Biochemist: The target is acyl-CoA-binding protein: MSLQEKFDQAAANVKNLKALPTYAQLLNLYAHFKQATVGDADPANRPGLLDLKGKAKFDAWHKLAGTSKEDAQKAYIEIVEGLIASIGLKE

The starting binder is a nanobody, numbered sequentially along its chain: QVQLVESGGALVQPGGSLRLSCAASGFTFDDYVSRWYRQAPGKEREWVAGMSDFGPFRSYEDSVKGRFTISRDDARNTVYLQMNSLKPEDTAVYYCNVEGERDYWGQGTQVTVSS

Predicted structure:
Amino acid sequence: MSLQEKFDQAAANVKNLKALPTYAQLLNLYAHFKQATVGDADPANRPGLLDLKGKAKFDAWHKLAGTSKEDAQKAYIEIVEGLIASIGLKE
Amino acid sequence: QVQLVESGGALVQPGGSLRLSCAASGFTFDDYVSRWYRQAPGKEREWVAGMSDFGPFRSYEDSVKGRFTISRDDARNTVYLQMNSLKPEDTAVYYCNVEGERDYWGQGTQVTVSS
């Protein structure tokens, strides 16, 4: 399978985990998914000082700035493989 | 002080429906994960359903899939569990859990499914 095909399969597998991952695990998946699909976070889009929603997501994504889309895909796949090993997949 | 309060538990006949609510107060989350658990008499607490702010993820324990739906109204700071086609084995105390940087639990609401 190509890297892109492996990445797409990993994203599908996340939805088929036996249980929902923890907050920290989901935040890490989100950040790598955004870096893999969009690239670097744009600091101009950081949620405003009165908008508490999305701040953690943006900050986690922004920490990955400079990571290539390809490397973010590889990291995302590894994270998902770890979750499958610890949580398991539904049939 | 953060509080989660579940409501909507009742006695209902098999095949019936209930909607549970979990109202959160005293906190503002950046982002969070919401879950429902249940505990039947003499059993361990078990996970039922979950959803998160990190995507359109909704996940369900196999025995409730297709019958239960988790949802959230962020404006009201409330999580819901819509329970359809209820069975006697769904009888339990249902607990709301909200996870962010801290982990919060409600006190539970009793659901009884009996003729």

Structural biologist: All the structures and effects here come from computation, not from experiment.

Biochemist: Does combining Y32F, F54E and E99Q improve the binder's affinity?

Structural biologist: No, predicted affinity drops sharply, and no reliable pose emerges. In the starting design, our reference, Phe54 in CDR2 rests against target Tyr23, Leu26, Leu27, Tyr30 and Lys57. Glutamate would put a charge on that largely hydrophobic patch. That is a plausible cost, but Tyr32 in CDR1 and Glu99 in CDR3 also touch target Tyr23, so the blame cannot be assigned.

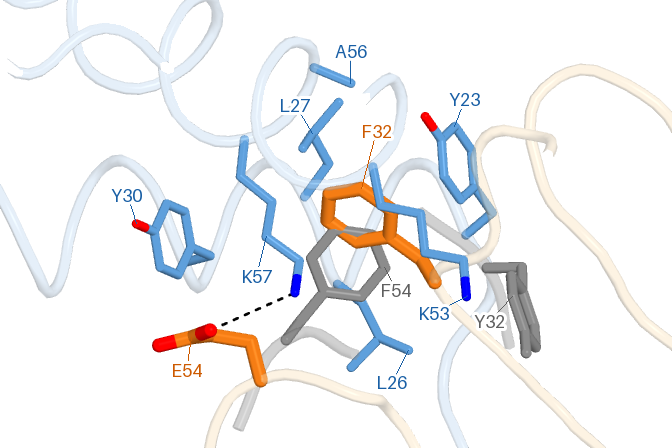
F54E and Y32F near target Tyr23, Leu26, Leu27 and Tyr30, with old side chains gray, new ones orange and target residues blue. Only one of the repeated predictions is pictured each time, with dashes for its possible hydrogen bonds; the text counts only contacts that most of the models share.

Biochemist: Is E99A likely to gain or lose affinity?

Structural biologist: Likely to lose a great deal, with no dependable binding mode. The binder's Glu99 lies against target Thr22 and Tyr23 and hydrogen-bonds to the Tyr23 backbone. Alanine's methyl group cannot make that bond, which suggests it is an important anchor.

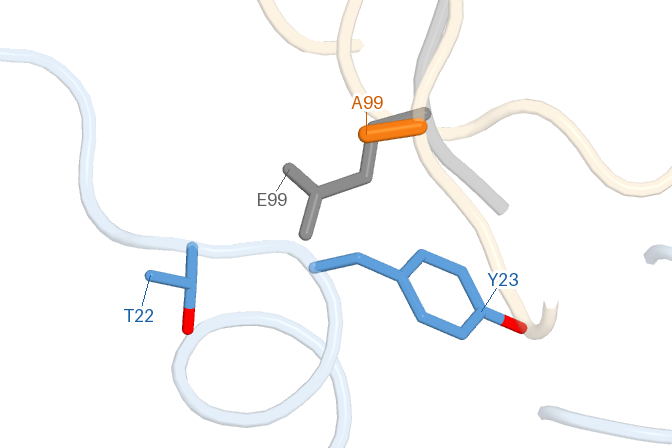
E99A beside target Thr22 and Tyr23.

Biochemist: Is the variant with D31G and F54H worse at binding than the reference?

Structural biologist: Yes, it is predicted to be far worse, and its placement is uncertain. Asp31 in CDR1 forms a salt bridge with target Lys57 and hydrogen-bonds to the backbone there and at Gly54. Glycine removes that side chain, while histidine brings a more polar ring to the hydrophobic patch. Either could be responsible.

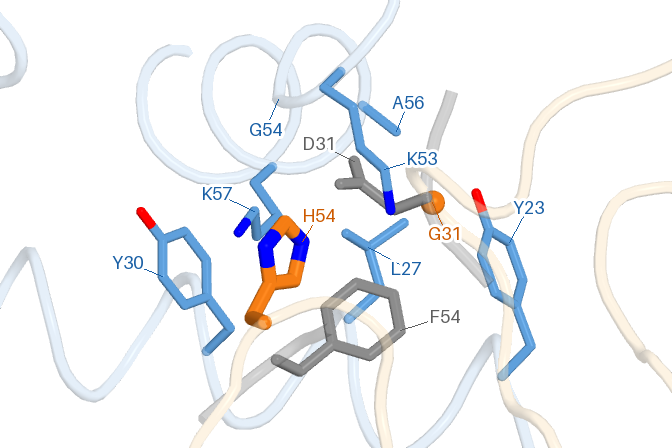
F54H and D31G laid onto the reference pose, near target Tyr23, Leu27, Tyr30 and Lys57.

Biochemist: How would F54Y change the interaction?

Structural biologist: It would weaken it greatly in the prediction, leaving no trustworthy pose. Tyrosine adds only a hydroxyl, so I infer that the site around target Leu26, Leu27 and Tyr30 lacks either room or a hydrogen-bond partner for it.

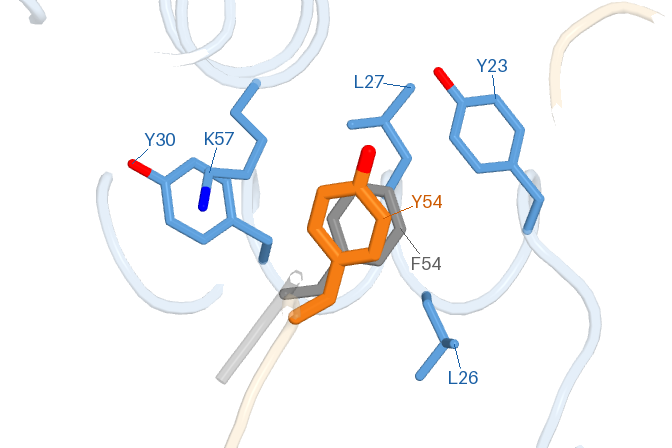
F54Y among target Tyr23, Leu26, Leu27, Tyr30 and Lys57.

Biochemist: Does T28N improve affinity?

Structural biologist: No, predicted affinity is steady. At this CDR1 position, threonine and asparagine both just graze target Leu52. Exchanging small polar residues at the rim seems to matter little, and the starting design remains the reference.

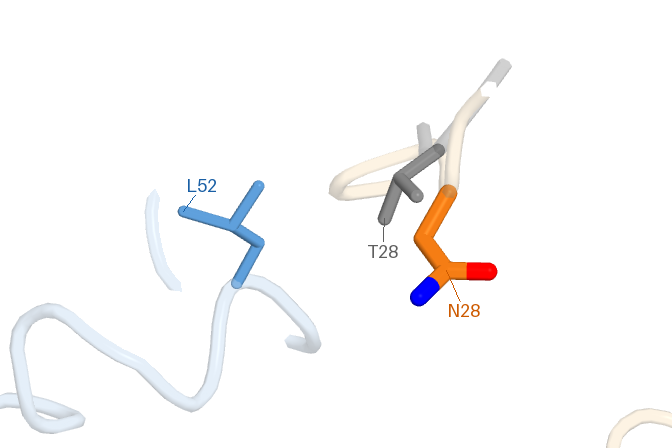
T28N near target Leu52.

Biochemist: Would D30S, S52N and F54I together gain or lose affinity?

Structural biologist: They are likely to gain. The binder's Ile54 touches the same target residues as phenylalanine did, and its branched, nonpolar chain may suit the leucines better. Asn52 in CDR2 settles against target Leu26, which serine hardly reached. Ser30 in CDR1 gives up aspartate's packing and backbone hydrogen bonds with target Lys55 and Ala56.

Target Lys53 also loses both a salt bridge with binder Asp53 and an unfavorable approach by binder Arg72. No substitution can take sole credit, and all three enter the new reference.

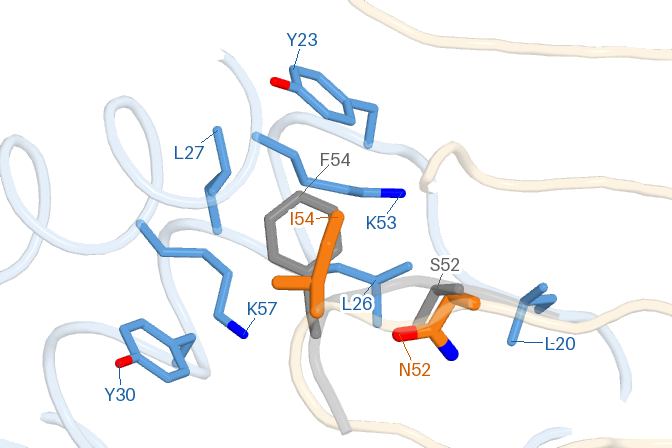
F54I and S52N with target Leu20, Tyr23, Leu26, Leu27 and Tyr30.

Biochemist: Is G100A worse at binding than this reference?

Structural biologist: Yes, much worse by prediction, with no convincing pose. Gly100 in CDR3 only brushes target Tyr23, so its contacts don't explain the result. Glycine may permit a backbone shape that helps position the neighboring Glu99.

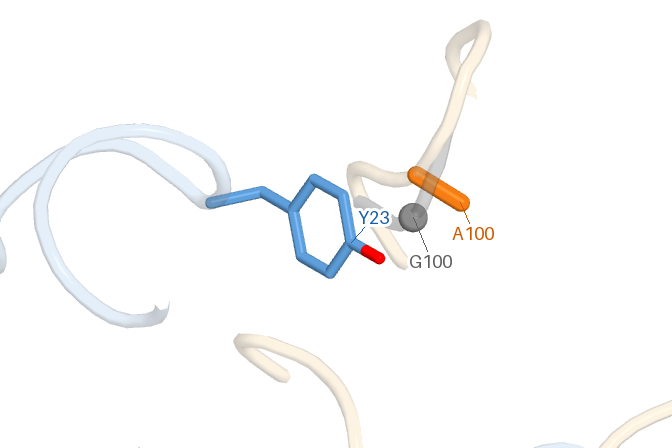
G100A beside target Tyr23.

Biochemist: What would S34N with G55L do to the interaction?

Structural biologist: They are predicted to strengthen it. The binder's Gly55 has no lasting contact, whereas leucine reaches target Leu26, Leu29 and Tyr30, extending the hydrophobic coverage beside Ile54. Position 34 in CDR1 skims target Leu20 before and after.

Binder Tyr32 now packs against target Tyr23, and binder Arg35 gains a hydrogen bond to the target's Leu20 backbone. Against that, binder Phe57 leaves target Leu26 and binder Arg72 again nears target Lys53. Leucine is the likelier contributor, though it isn't isolated. The reference takes both substitutions.

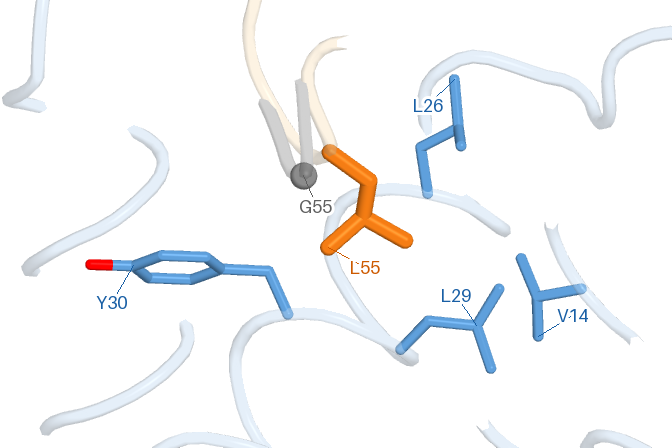
G55L with target Val14, Leu26, Leu29 and Tyr30.

Biochemist: Does affinity improve with D31S, Y32T and E99Y?

Structural biologist: No, computed affinity falls steeply and the pose becomes unreliable. In the reference, Asp31 lies against target Lys53 and Lys57, while Tyr32 and Glu99 both meet target Tyr23. This variant removes two acids, shrinks one side chain near Tyr23 and enlarges the other. Losing the carboxylate at 99 is a suspect, given E99A.

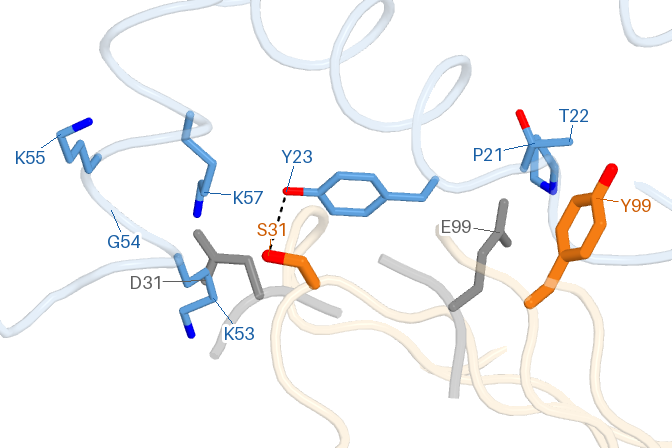
D31S and E99Y near target Thr22, Tyr23, Lys53 and Lys57.

Biochemist: Is a variant with L55F, F57L and E99D likely to gain or lose?

Structural biologist: Likely to lose affinity. In CDR2, Phe55 keeps target Leu29 and Tyr30 but misses Leu26, and Leu57 keeps target Lys15 and Leu20 but misses Val14. Asp99 preserves glutamate's contacts. Hydrogen bonds from binder Asp53, Tyr60 and Glu101 to target Lys57, Lys90 and Tyr23, respectively, also disappear. Both CDR2 positions stay hydrophobic, so shape probably matters too.

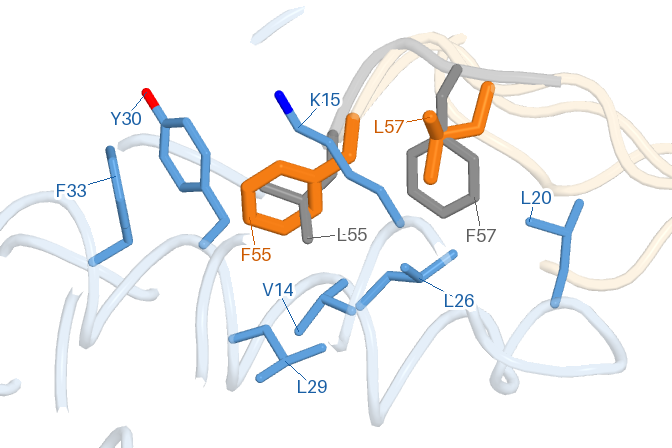
L55F and F57L with target Val14, Lys15, Leu20, Leu26, Leu29 and Tyr30.

Biochemist: Does T28K bind worse than the reference?

Structural biologist: No, it's predicted to bind better. Thr28 has no persistent contact in this reference, and lysine only just reaches target Leu50. Binder Asp31 gains a hydrogen bond to the target's Lys53 backbone but approaches the like-charged target Asp51. Binder Ile54 loses its packing on target Tyr30 and Lys57, and binder Asp53 its backbone bond to that lysine. These mixed shifts don't clearly explain the gain, but Lys28 joins the reference.

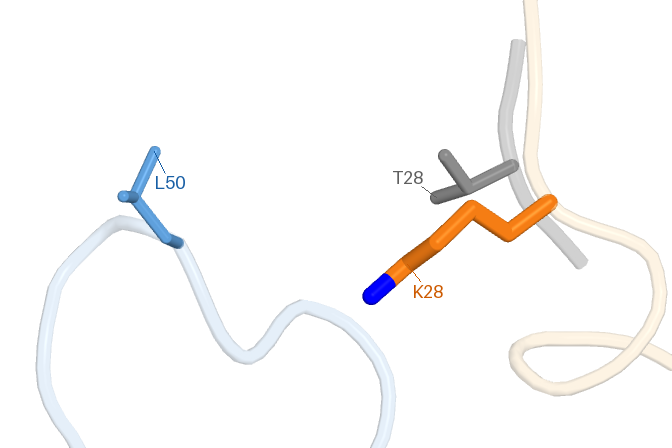
T28K near target Leu50.

Biochemist: How would K28L, E99D and G100A change the interaction?

Structural biologist: They would be expected to weaken it. The binder's Leu28 and Ala100 lose the light contacts with target Leu50 and Tyr23. Asp99 holds onto target Tyr23 but slips off Thr22, and binder Arg35 loses its bond to the target's Leu20 backbone. A backbone bond from binder Ser30 to target Lys53 and relief of the repulsion at target Asp51 apparently don't compensate. A pose survives here, so Ala100 doesn't always abolish it.

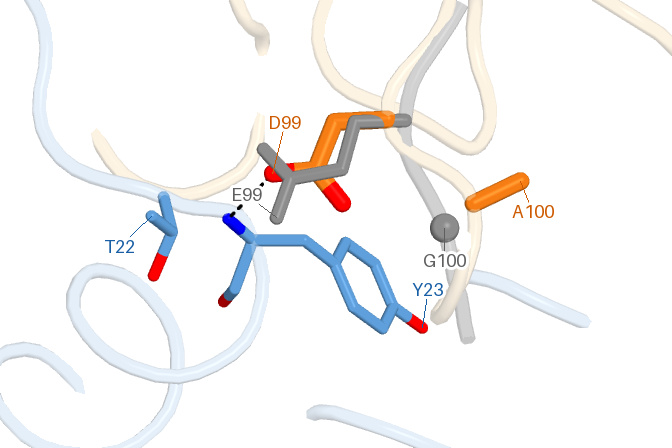
E99D and G100A beside target Thr22 and Tyr23.

Biochemist: Do E99D, E101D and R102E, all in CDR3, raise affinity?

Structural biologist: No, modelled affinity stays level. Asp99 retains the packing and backbone bond at target Thr22 and Tyr23. Binder position 101 still grazes that tyrosine, and 102 makes no stable contact with either charge, which may explain the tolerance. Framework Trp47 picks up target Lys18 and binder Asp31 moves clear of target Asp51, without a net benefit.

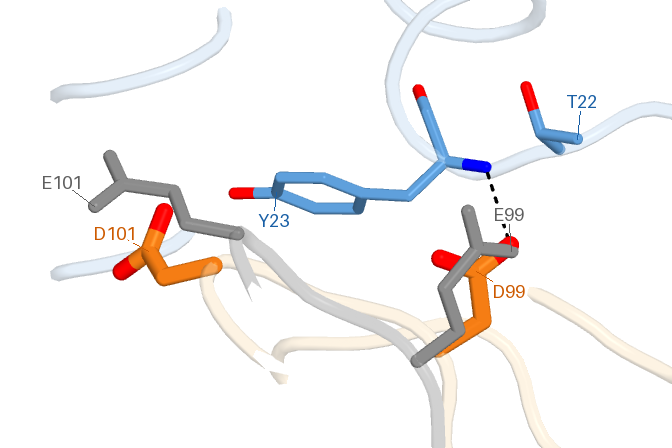
E99D and E101D near target Thr22 and Tyr23.

Biochemist: Are G50Y, E99D and E101Q likely to gain or lose affinity?

Structural biologist: Likely to lose heavily. Gly50 in CDR2 scarcely meets target Leu20, whereas tyrosine presses against Leu20 and Pro21 and hydrogen-bonds to the proline's backbone. Binder Trp47 and Ile54 gain contacts too, but binder Val33 and Arg35 lose their hold on target Leu20. Asp99 keeps its hydrogen bond but no longer packs on target Tyr23, and Gln101 remains peripheral. The bulky ring may displace better interactions, though it isn't tested alone.

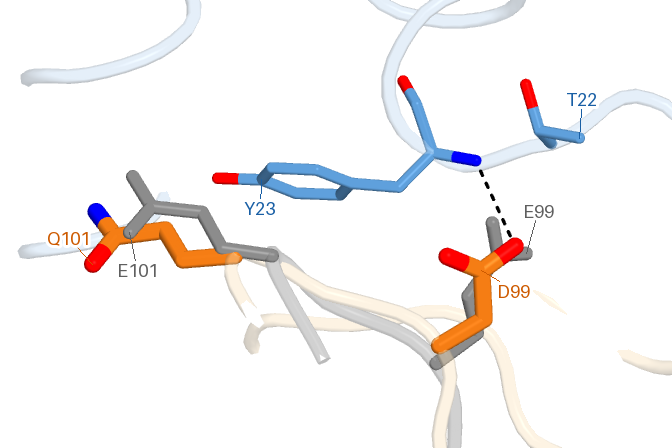
E99D and E101Q near target Thr22 and Tyr23.

Biochemist: Is the pair E99D and E101D worse than the reference?

Structural biologist: No, they're comparable in the prediction. Both shorter acids keep their predecessors' contacts, and binder Trp47 again reaches target Lys18. The outcome is similar with or without R102E, so the charge at binder position 102 seems unimportant.

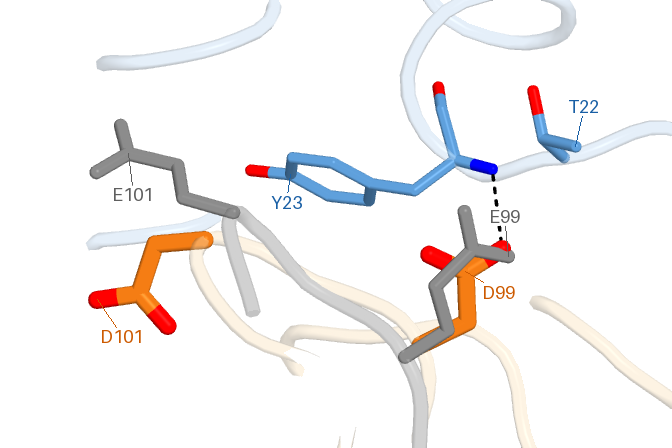
E99D and E101D with target Thr22 and Tyr23.

Biochemist: How would E101D alone affect the interaction?

Structural biologist: It likely wouldn't change it. Either acid makes only glancing contact with target Tyr23, so there is probably little to lose by shortening it.

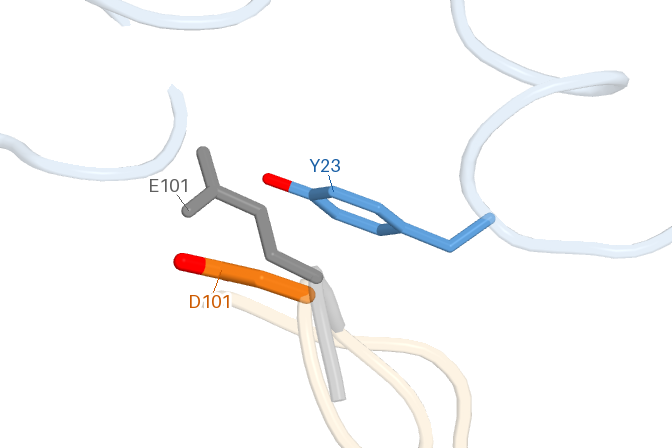
E101D near target Tyr23.

Biochemist: Does E99D alone improve affinity?

Structural biologist: No, predicted affinity holds. Aspartate keeps the packing on target Thr22 and Tyr23 and the backbone hydrogen bond, while binder Val33 adds a contact with target Leu26. The carboxylate seems to matter more than its reach, and the losses in variants containing E99D probably come from the accompanying substitutions. The reference keeps Glu99.

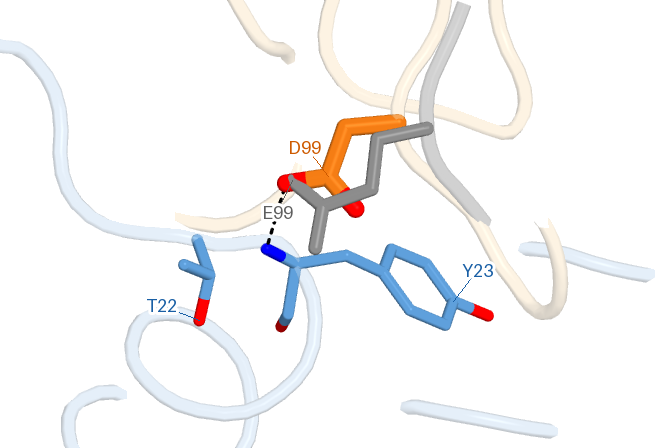
E99D beside target Thr22 and Tyr23.

Biochemist: Would Y32R with N52M gain or lose affinity?

Structural biologist: They are likely to lose a lot, and no credible pose remains. The binder's Tyr32 lies against target Tyr23, and its Asn52 against target Leu26. Arginine trades an aromatic ring for a flexible positive chain, and the longer methionine may crowd its site. Their effects can't be separated.

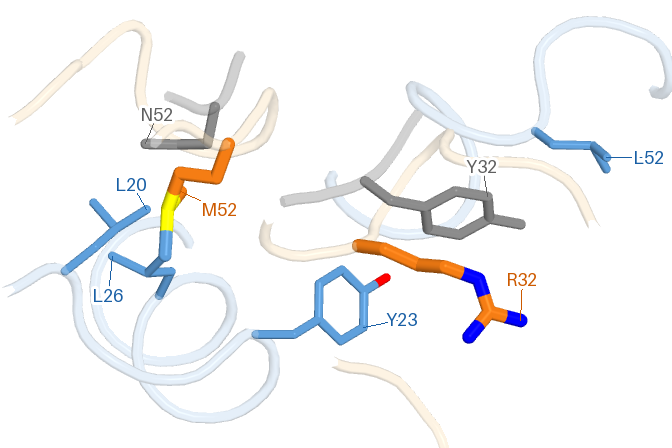
N52M and Y32R near target Leu20, Tyr23, Leu26 and Leu52.

Biochemist: Which design is best overall?

Structural biologist: The reference carrying T28K, D30S, S34N, S52N, F54I and G55L. It is predicted to bind far better than the start, with a confidently modelled interface.

Its sequence is: QVQLVESGGALVQPGGSLRLSCAASGFKFSDYVNRWYRQAPGKEREWVAGMNDILPFRSYEDSVKGRFTISRDDARNTVYLQMNSLKPEDTAVYYCNVEGERDYWGQGTQVTVSS

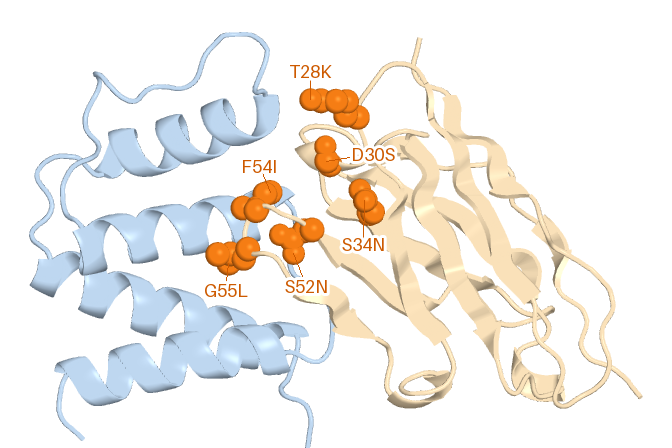
The final complex, with the target pale blue, the binder pale orange and side chains that differ from the start as orange spheres.

Biochemist: What does this target want from a binder?

Structural biologist: The predictions favor nonpolar cover for the target's helical patch of Tyr23, Leu26, Leu27, Leu29 and Tyr30. Binder Ile54 and Leu55 supply it, supported by Tyr32, Val33 and Asn52, while Phe57 covers target Lys15 and Leu20.

They also favor hydrogen bonds to the target's backbone, from binder Arg35 to Leu20 and Pro21, and from glutamate or aspartate at binder position 99 to Tyr23. Binder Asp31 and Asp53 engage target Lys53. Lysine is preferred at binder position 28 for unclear reasons, while 101 and 102 tolerate the acidic replacements tried.

In the binder, the predictions argue against alanine at 99 or 100 and tyrosine at 54. On weaker evidence, from combined substitutions, they also disfavor other polar residues at 54, bulk at 50, replacing Tyr32, and exchanging the leucine and phenylalanine at 55 and 57.